Engineer: The target is a putative ribosomal-protein-alanine acetyltransferase from Mucilaginibacter: MQLQGNTFILRGWLPNDSAFLQRQADNSNISRFLFDTFPYPYTINDAEQFIAGHLNQNPATTFAITINGAIAGGIEFKPGADVYRKSASLGYWLGESFWGCGVMTAAVGLITSYIFDNFDIVRIQATVKDNNPASMRVLTKAGFIKESVRQFALFKNGILMDEHVYALLK

The starting nanobody, numbered sequentially along its chain, is: EVQLVESGGGLVQPGGSLRLSCTASGMIRRIIVMGWYRQAPGNQRELAATIFGDGDINYADSVKGRFTISRDKNTVYLQMNSLKPEDTAVYYCHLLAVDEDDELVEYWGQGTQVTVSS

Folding the sequences together gives this model.
């Protein structure tokens, strides 16, 4: 399963991606913006386990962001269950060397179109930590609207932080 | 205007070697990738080798162990050893770069013919 962007491809993860994933993900400048379940250090075993858990999805919901065949980052969504079945949550990260050139904004645009075109979903939400204004700009550029701030909802690296909730409606 | 100038193609016997080079000129703020794609007659253009600005390298399975990509500043090289007739193609230099306006832009060379005749 592939989604073609202008300068990148979104595709399913493959077993041979593990070394490239590890190299891009093993960066505290990335992990500081993510949940603690995204480890630092990011080891080769972490990469192998992540990929093994996300092989051969049907339908595809978890994607590698690739540039010229190499891993540049990851983007995924999770359809909601029960009363949330018309919503999905969105998560993403990009290797630091690829920051600041529009790749993530374009990737978010591509995956949101994929979600609305192929799933029975009318709402896509993303949450951003207080310390990550760049991700807020990505979401705003992709047409998301900030709905709320969850005060003191996050505790990471000894710091209480707010969680900003963005949504895109169909 | 960014330009890619390629050289080094030609005719070679099976088992021979060639070295391609490509120099990027113009206003480039940051190189994200440089590399080589190839297109054999009747086929789609396919990746052969890529080198990233941080030094990471990616090869197509069909050329691993025979081709070596390297970069010196704005010039990328492809050392092609143990050439086979199936390597016959037009080889295109590829650049993905951040331009002076902070936009990610893709550039292609004009192509250089590599012919491996038995």
């Amino acid at each position: 399963m592939q989604l073609q962007g202008n300068t990148f491809i979104l595709r399913g993860w493959l077993p041979n991606d593990s070394a490239f994933l590890q190299r891009q993900a093993d960066n505290s400048n990335i992990s500081r913006f993510l949940f603690d379940t995204f480890p630092y250090p990011y080891t080769i075993n972490d990469a192998e386990q992540f990929i093994a858990g996300h092989l051969n999805q049907n339908p595809a919901t978890t994607f590698a962001i690739t540039i010229n065949g190499a891993i540049a980052g990851g983007i995924e969504f999770k359809p909601g269950a029960d009363v949330y079945r018309k919503s999905a949550s969105l998560g993403y990260w990009l290797g630091e060397s690829f920051w600041g050139c529009g790749v993530m904004t374009a990737a978010v645009g591509l995956i949101t179109s994929y979600i609305f075109d192929n799933f029975d979903i009318v709402r896509i939400q993303a949450t951003v930590k207080d310390n990550n204004p760049a991700s807020m700009r990505v979401l705003t550029k992709a047409g998301f609207i900030k709905e709320s701030v969850r005060q003191f909802a996050l505790f990471k690296n000894g710091i209480l932080m707010d969680e900003h909730v963005y949504a895109l409606l169909k | 205007e960014v330009q890619l100038v390629e050289s080094g193609g030609g005719l070679v016997q099976p088992g021979g070697s060639l070295r391609l080079s490509c120099t990027a000129s113009g206003m480039i703020r940051r190189i994200i990738v440089m590399g080589w794609y190839r297109q054999a007659p009747g086929n789609q253009r396919e990746l052969a080798a890529t080198i990233f600005g941080d030094g990471d390298i990616n090869y197509a399975d069909s050329v691993k162990g025979r081709f070596t990509i390297s970069r010196d500043k704005n010039t990328v090289y492809l050392q092609m050893n143990s050439l086979k007739p199936e390597d016959t193609a037009v080889y295109y230099c590829h650049l993905l770069a951040v331009d002076e306006d902070d936009e990610l832009v893709e550039y292609w060379g004009q192509g250089t013919q590599v012919t491996v005749s038995s």

Analyst: All the structures and binding effects here are computer predictions, not measurements.

Engineer: What happens with Phe52 to His, in the binder's CDR2?

Analyst: The replacement is predicted to impair binding, so the starting design remains the parent. Phe52 rests against the target's Ile67, Ala70 and Phe98, whereas with His the model cannot place the binder reliably. A polar ring probably suits that hydrophobic patch poorly.

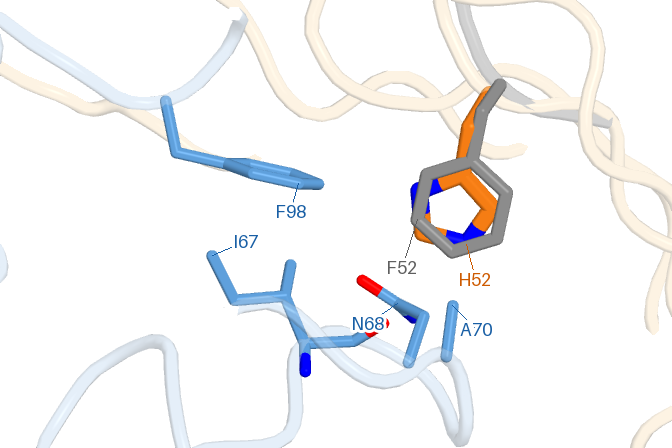
Phe52 to His near target Ile67, Asn68, Ala70 and Phe98, with the old side chain gray, the new one orange and target residues blue. Each close-up shows one of several predicted models, with close polar atoms joined by dashes; only those that persist from model to model count as bonds in the text.

Engineer: How about Asn58 to Gln, also in CDR2?

Analyst: This variant is more likely to bind, by the model, and becomes the parent. Asn58 hydrogen-bonds to the backbone of target Asn68, while the longer Gln only grazes Asn68, Gly69 and Ala70. The contacts don't explain the gain.

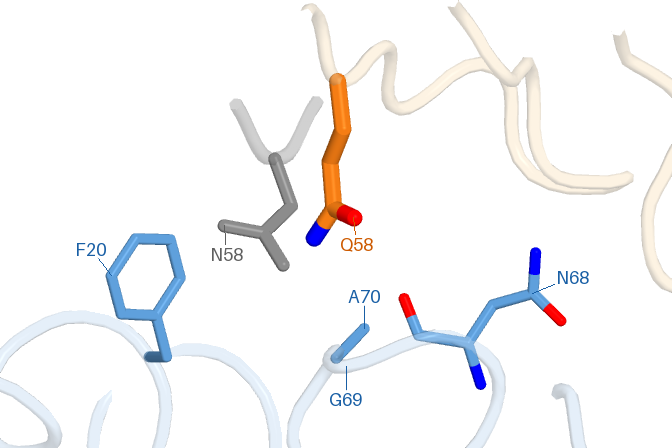
Asn58 to Gln, with target Phe20, Asn68, Gly69 and Ala70.

Engineer: And Asp102 to Gly, in CDR3?

Analyst: It is predicted to destabilize the complex severely, and is dropped. Asp102 only brushes the target's loop at Gly100, Cys101 and Gly102, yet the variant has no dependable binding position. Glycine may make CDR3 too flexible to hold its shape.

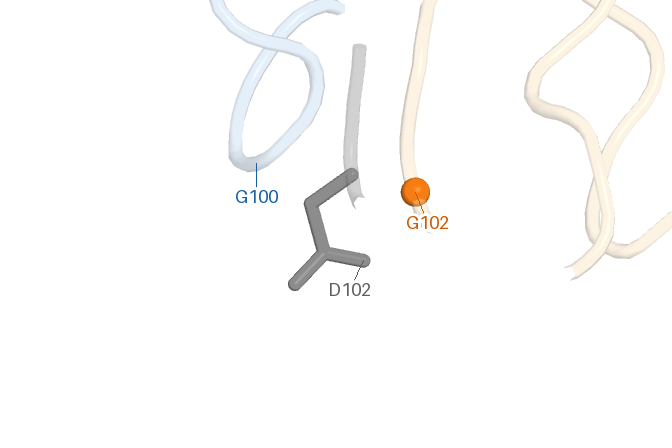
Asp102 to Gly, beside target Gly100.

Engineer: What does Leu104 to Met do in the same loop?

Analyst: It is predicted to improve binding and is carried forward. Leu104 lies against target Thr7 and Cys101. Met keeps both, reaches Ile67 and Val103, and adds a backbone-to-backbone hydrogen bond with Cys101. Its longer, unbranched chain probably fits deeper among these residues, letting the two backbones meet.

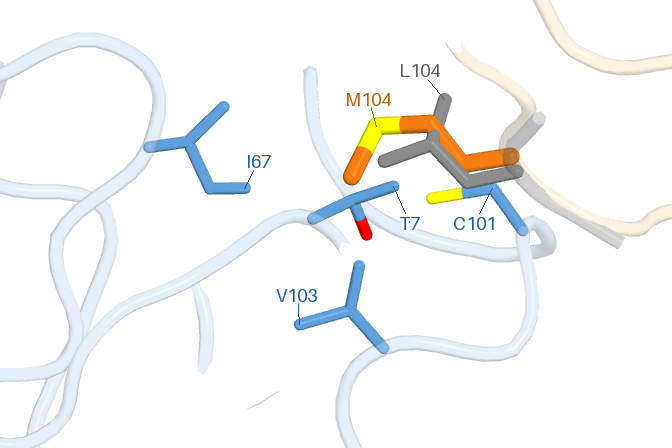
Leu104 to Met, among target Thr7, Ile67, Cys101 and Val103.

Engineer: What about Arg30 to Lys, in CDR1?

Analyst: By the model, that variant is less likely to bind, so Arg stays. Both side chains hydrogen-bond to the backbone of target Ser97 and Trp99, but with Lys, the binder's Met104 loses touch with target Ile67. Arginine's broad guanidinium group may hold those backbone carbonyls in a better geometry than a single amino group can.

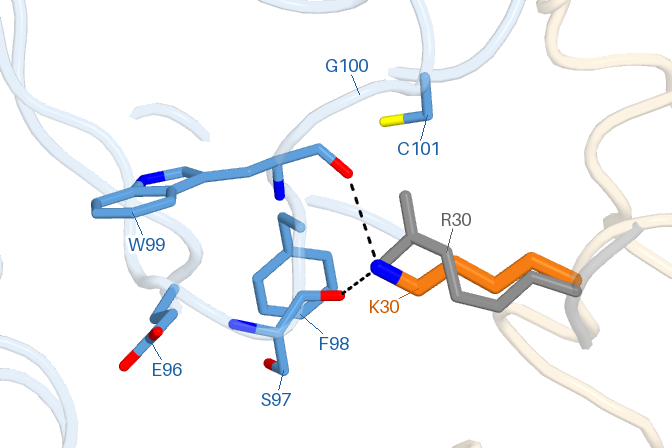
Arg30 to Lys, along the target stretch from Glu96 to Cys101.

Engineer: Does Asp56 to Ser, in CDR2, make a difference?

Analyst: Predicted binding is about the same, and the parent stands. The salt bridge from Asp56 to Arg23, on a target helix, gives way to a faint contact. Meanwhile the binder's Thr50 gains a hydrogen bond to target Asn68. That may compensate, or the bridge may simply contribute little.

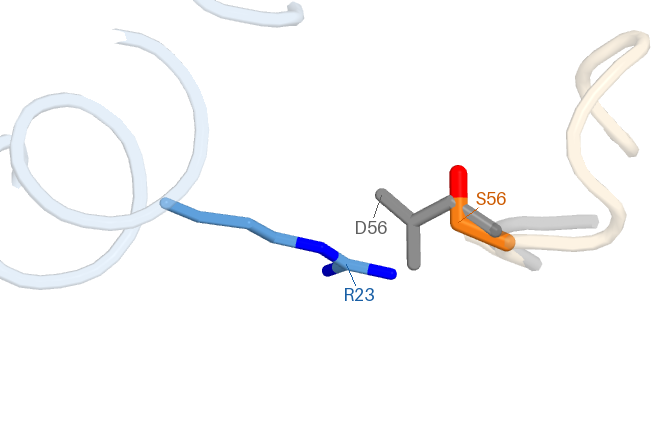
Asp56 to Ser, opposite target Arg23.

Engineer: How does Arg30 to Asn fare?

Analyst: The model predicts greatly impaired binding, and the parent keeps Arg. Where Arg30 bonds to the backbone of target Ser97 and Trp99, the Asn variant yields no trustworthy arrangement. Being short and neutral, Asn presumably lacks the reach and charge that Lys partly preserves.

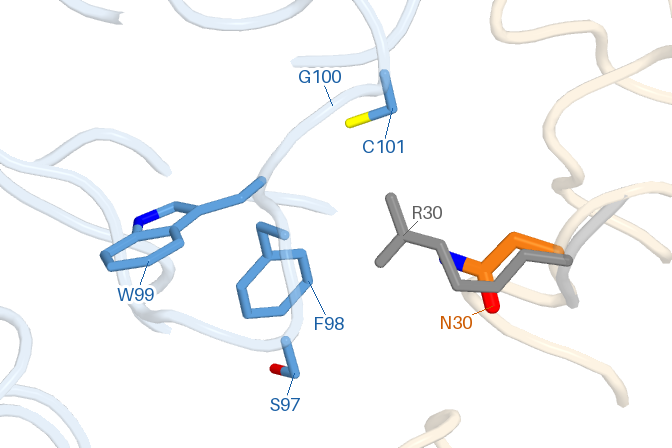
Arg30 to Asn, with target Ser97, Phe98, Trp99, Gly100 and Cys101.

Engineer: And Arg30 to Tyr together with Asp54 to Ser, in CDR2?

Analyst: The pair is predicted to destabilize the complex heavily, so neither is kept. In the parent, Arg30 makes its backbone hydrogen bonds and Asp54 skims target Gln24 and Ser97. The variant cannot be positioned with confidence. Losing Arg is a plausible cause, given Lys and Asn, but the two replacements aren't separated.

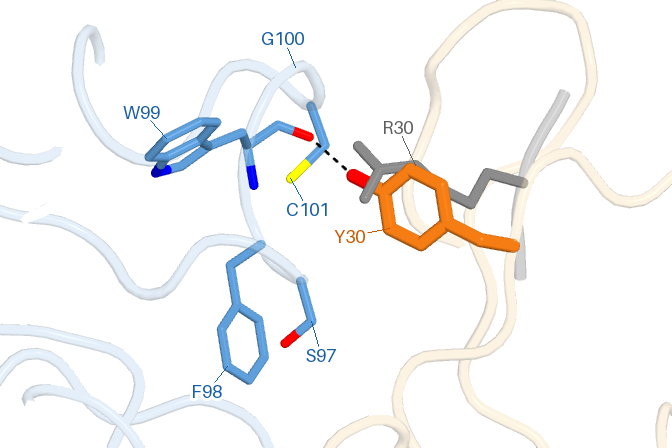
Arg30 to Tyr, with the target segment from Ser97 to Cys101.

Engineer: What comes of Val33 to Ala, in CDR1?

Analyst: Binding is predicted to improve, making this the new parent. Val33 presses against target Asn68, which Ala hardly reaches. However, the binder's Thr50 now hydrogen-bonds to Asn68, Phe52 gains contact with target Ile67, and Gln58 settles against target Ala70. The smaller side chain seems to leave room for the target's Asn68 loop to seat itself.

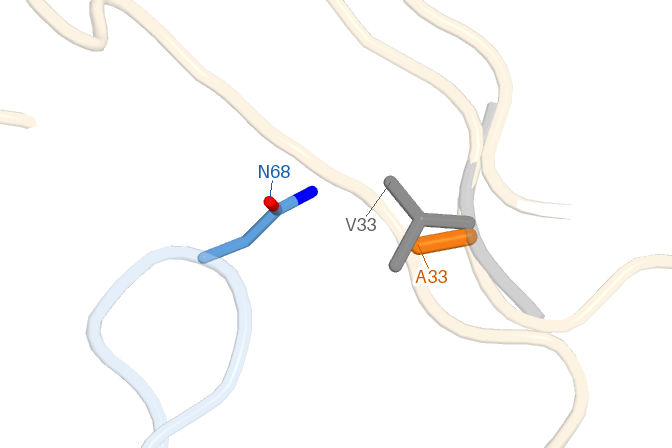
Val33 to Ala, next to target Asn68.

Engineer: What about Phe52 to Trp along with Leu96 to Asn, in CDR3?

Analyst: This variant is far less likely to bind, by the model, and is set aside. Trp touches the same target residues as Phe: Ile67, Asn68, Ala70 and Phe98. Asn96 trades leucine's contact with target Thr7 for a hydrogen bond to Asn68. The binder's Thr50 and framework Tyr37 lose their own bonds to Asn68, and Gln58 leaves Ala70. Either the bulkier ring or the competing amide could be disturbing that network.

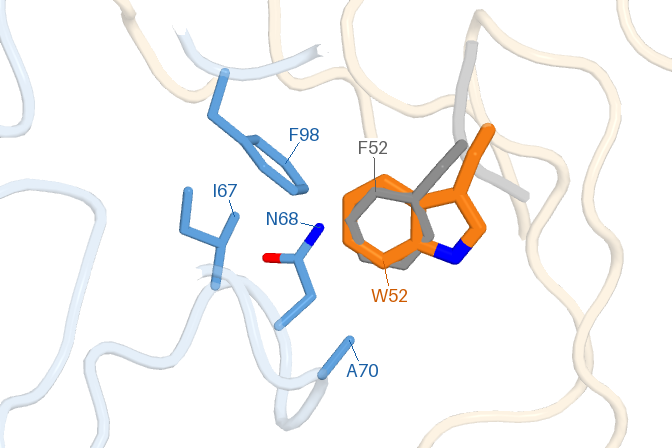
Phe52 to Trp, against target Ile67, Asn68, Ala70 and Phe98.

Engineer: And Phe52 to Val?

Analyst: That is predicted to stabilize the complex, and the variant takes over as parent. Val gives up target Asn68 but still meets Ile67, Ala70 and Phe98. The binder's Ile32 picks up Ile67 as Met104 loses it, and Asp54 gains a salt bridge to target Arg23 and a hydrogen bond to Gln24. The compact side chain may let CDR2 shift toward that helix while still covering the hydrophobic patch.

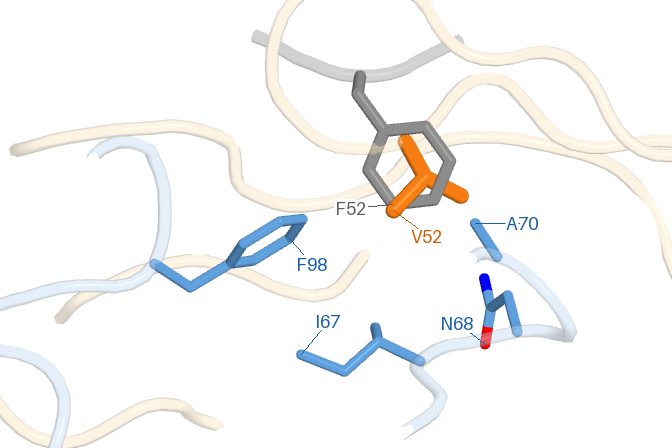
Phe52 to Val, with target Ile67, Asn68, Ala70 and Phe98.

Engineer: What if Val52 to Phe and Gln58 to Asn restore both starting residues?

Analyst: Together they are predicted to improve binding, and both are carried forward. Phe52 regains target Asn68. Asn58 exchanges glutamine's contacts with target Gly69 and Ala70 for one with Phe20 and a hydrogen bond to the Asn68 backbone. The binder's Tyr37 leans on Asn68, and Asp54 bonds to target Ser97 while losing Arg23. Binder Ile32 also lets go of Ile67, and Asp56 of Phe20.

Only position 58 distinguishes this variant from the earlier parent that introduced Ala33. So Asn now appears preferable to Gln, reversing the earlier result, perhaps because Ala33 and Met104 change how the binder sits.

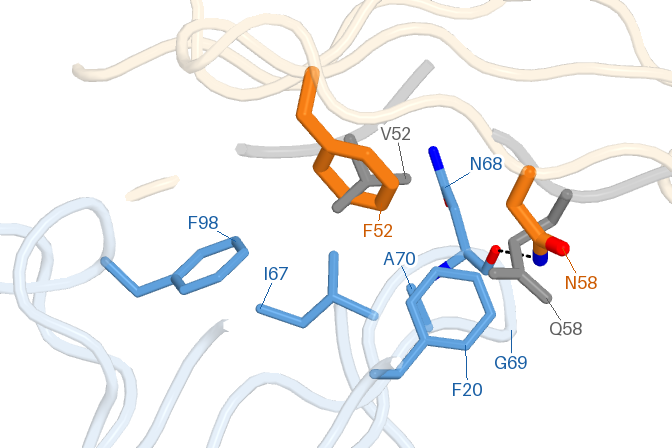
Val52 to Phe and Gln58 to Asn, with target Phe20, Ile67, Asn68, Gly69, Ala70 and Phe98.

Engineer: How does Thr50 to Asn, in CDR2, turn out?

Analyst: A large loss in binding is predicted, so Thr stays. Both residues touch and hydrogen-bond to target Asn68, although the binder's Tyr37 no longer rests against it in the variant. The amide may crowd this spot, but so small a contact change hardly explains the size of the loss.

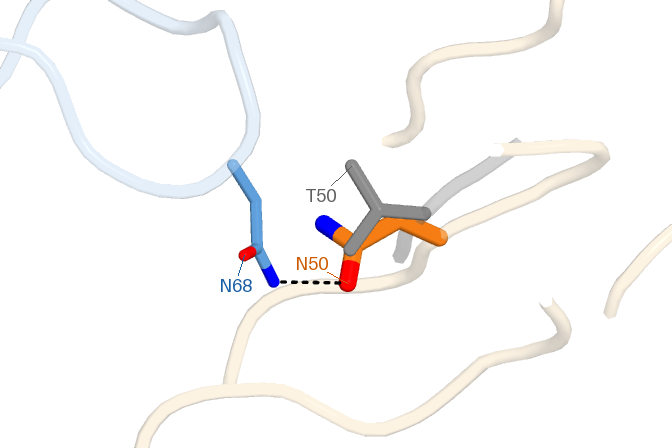
Thr50 to Asn, beside target Asn68.

Engineer: And Phe52 to Leu?

Analyst: The model finds it less likely to bind, and Phe is retained. Leu keeps target Ala70 and Phe98 but loses Ile67 and Asn68, despite new contacts from the binder's Asp56 to target Phe20 and Gln24. Since Phe and Val both reach Ile67, shape probably matters here as well as hydrophobicity.

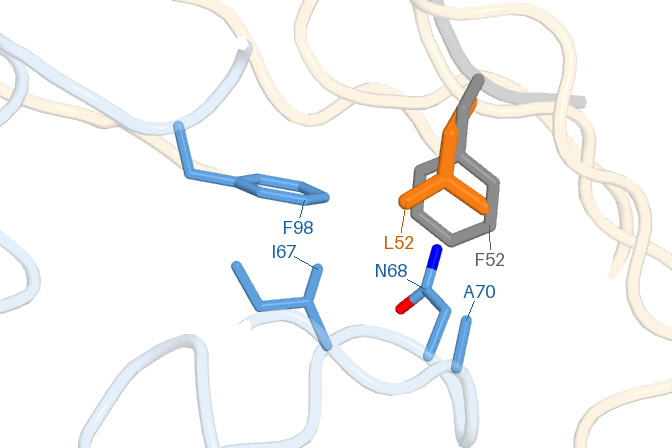
Phe52 to Leu, near target Ile67, Asn68, Ala70 and Phe98.

Engineer: What does Asp56 to Ser do in this parent?

Analyst: It leaves predicted binding essentially unchanged and is not adopted. The salt bridge to target Arg23 disappears, Ser makes no lasting contact, and the binder's Asp54 loses its hydrogen bond to target Ser97. With no new contact to compensate, the bridge appears dispensable.

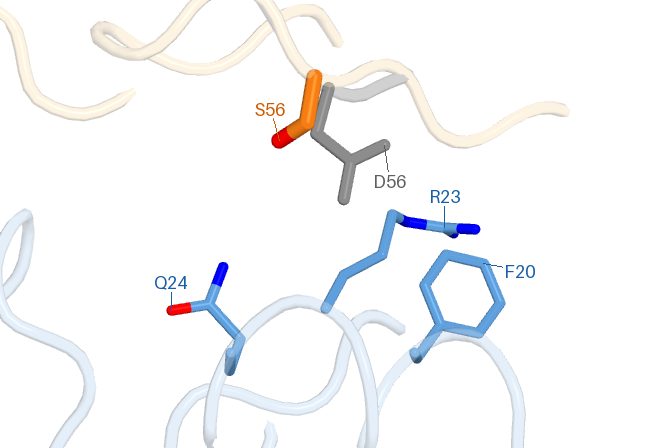
Asp56 to Ser, with target Phe20, Arg23 and Gln24.

Engineer: Which design is best overall?

Analyst: The variant that restores Phe52 and Asn58. It differs from the start only by Val33 to Ala and Leu104 to Met, yet is far more likely to bind, by the model, and its interface is predicted with confidence. Its sequence is: EVQLVESGGGLVQPGGSLRLSCTASGMIRRIIAMGWYRQAPGNQRELAATIFGDGDINYADSVKGRFTISRDKNTVYLQMNSLKPEDTAVYYCHLLAVDEDDEMVEYWGQGTQVTVSS

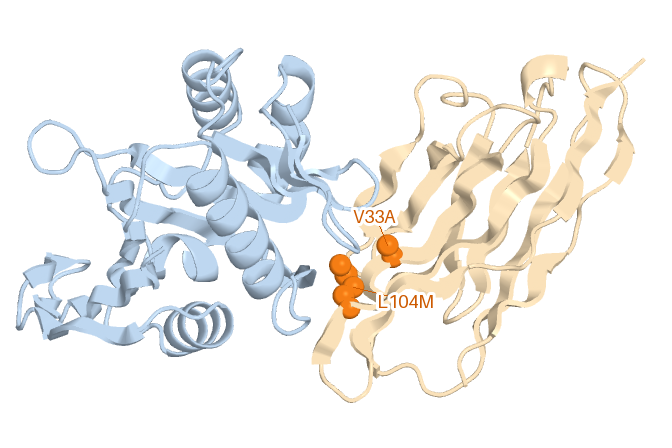
The whole final complex, with the target pale blue, the binder pale orange and the side chains that differ from the start as orange spheres.

Engineer: So what does this target want from a binder?

Analyst: The predictions favor Arg at binder position 30, long and positively charged, to hold the backbone of target Ser97 and Trp99. They favor a flexible hydrophobic Met at 104, reaching target Thr7, Ile67, Cys101 and Val103. Position 52 needs a hydrophobic side chain that covers target Ile67, Ala70 and Phe98, as Phe and Val do. Around target Asn68, the model prefers a small Ala33, with hydrogen bonds from the binder's Tyr37, Thr50 and, in this setting, Asn58. The salt bridge from binder Asp56 looks optional.

The predictions argue against replacing the binder's Arg30, and against Asn at 50, His or Leu at 52, and Gly at 102. Trp52 with Asn96 is also disfavored, though only as a pair.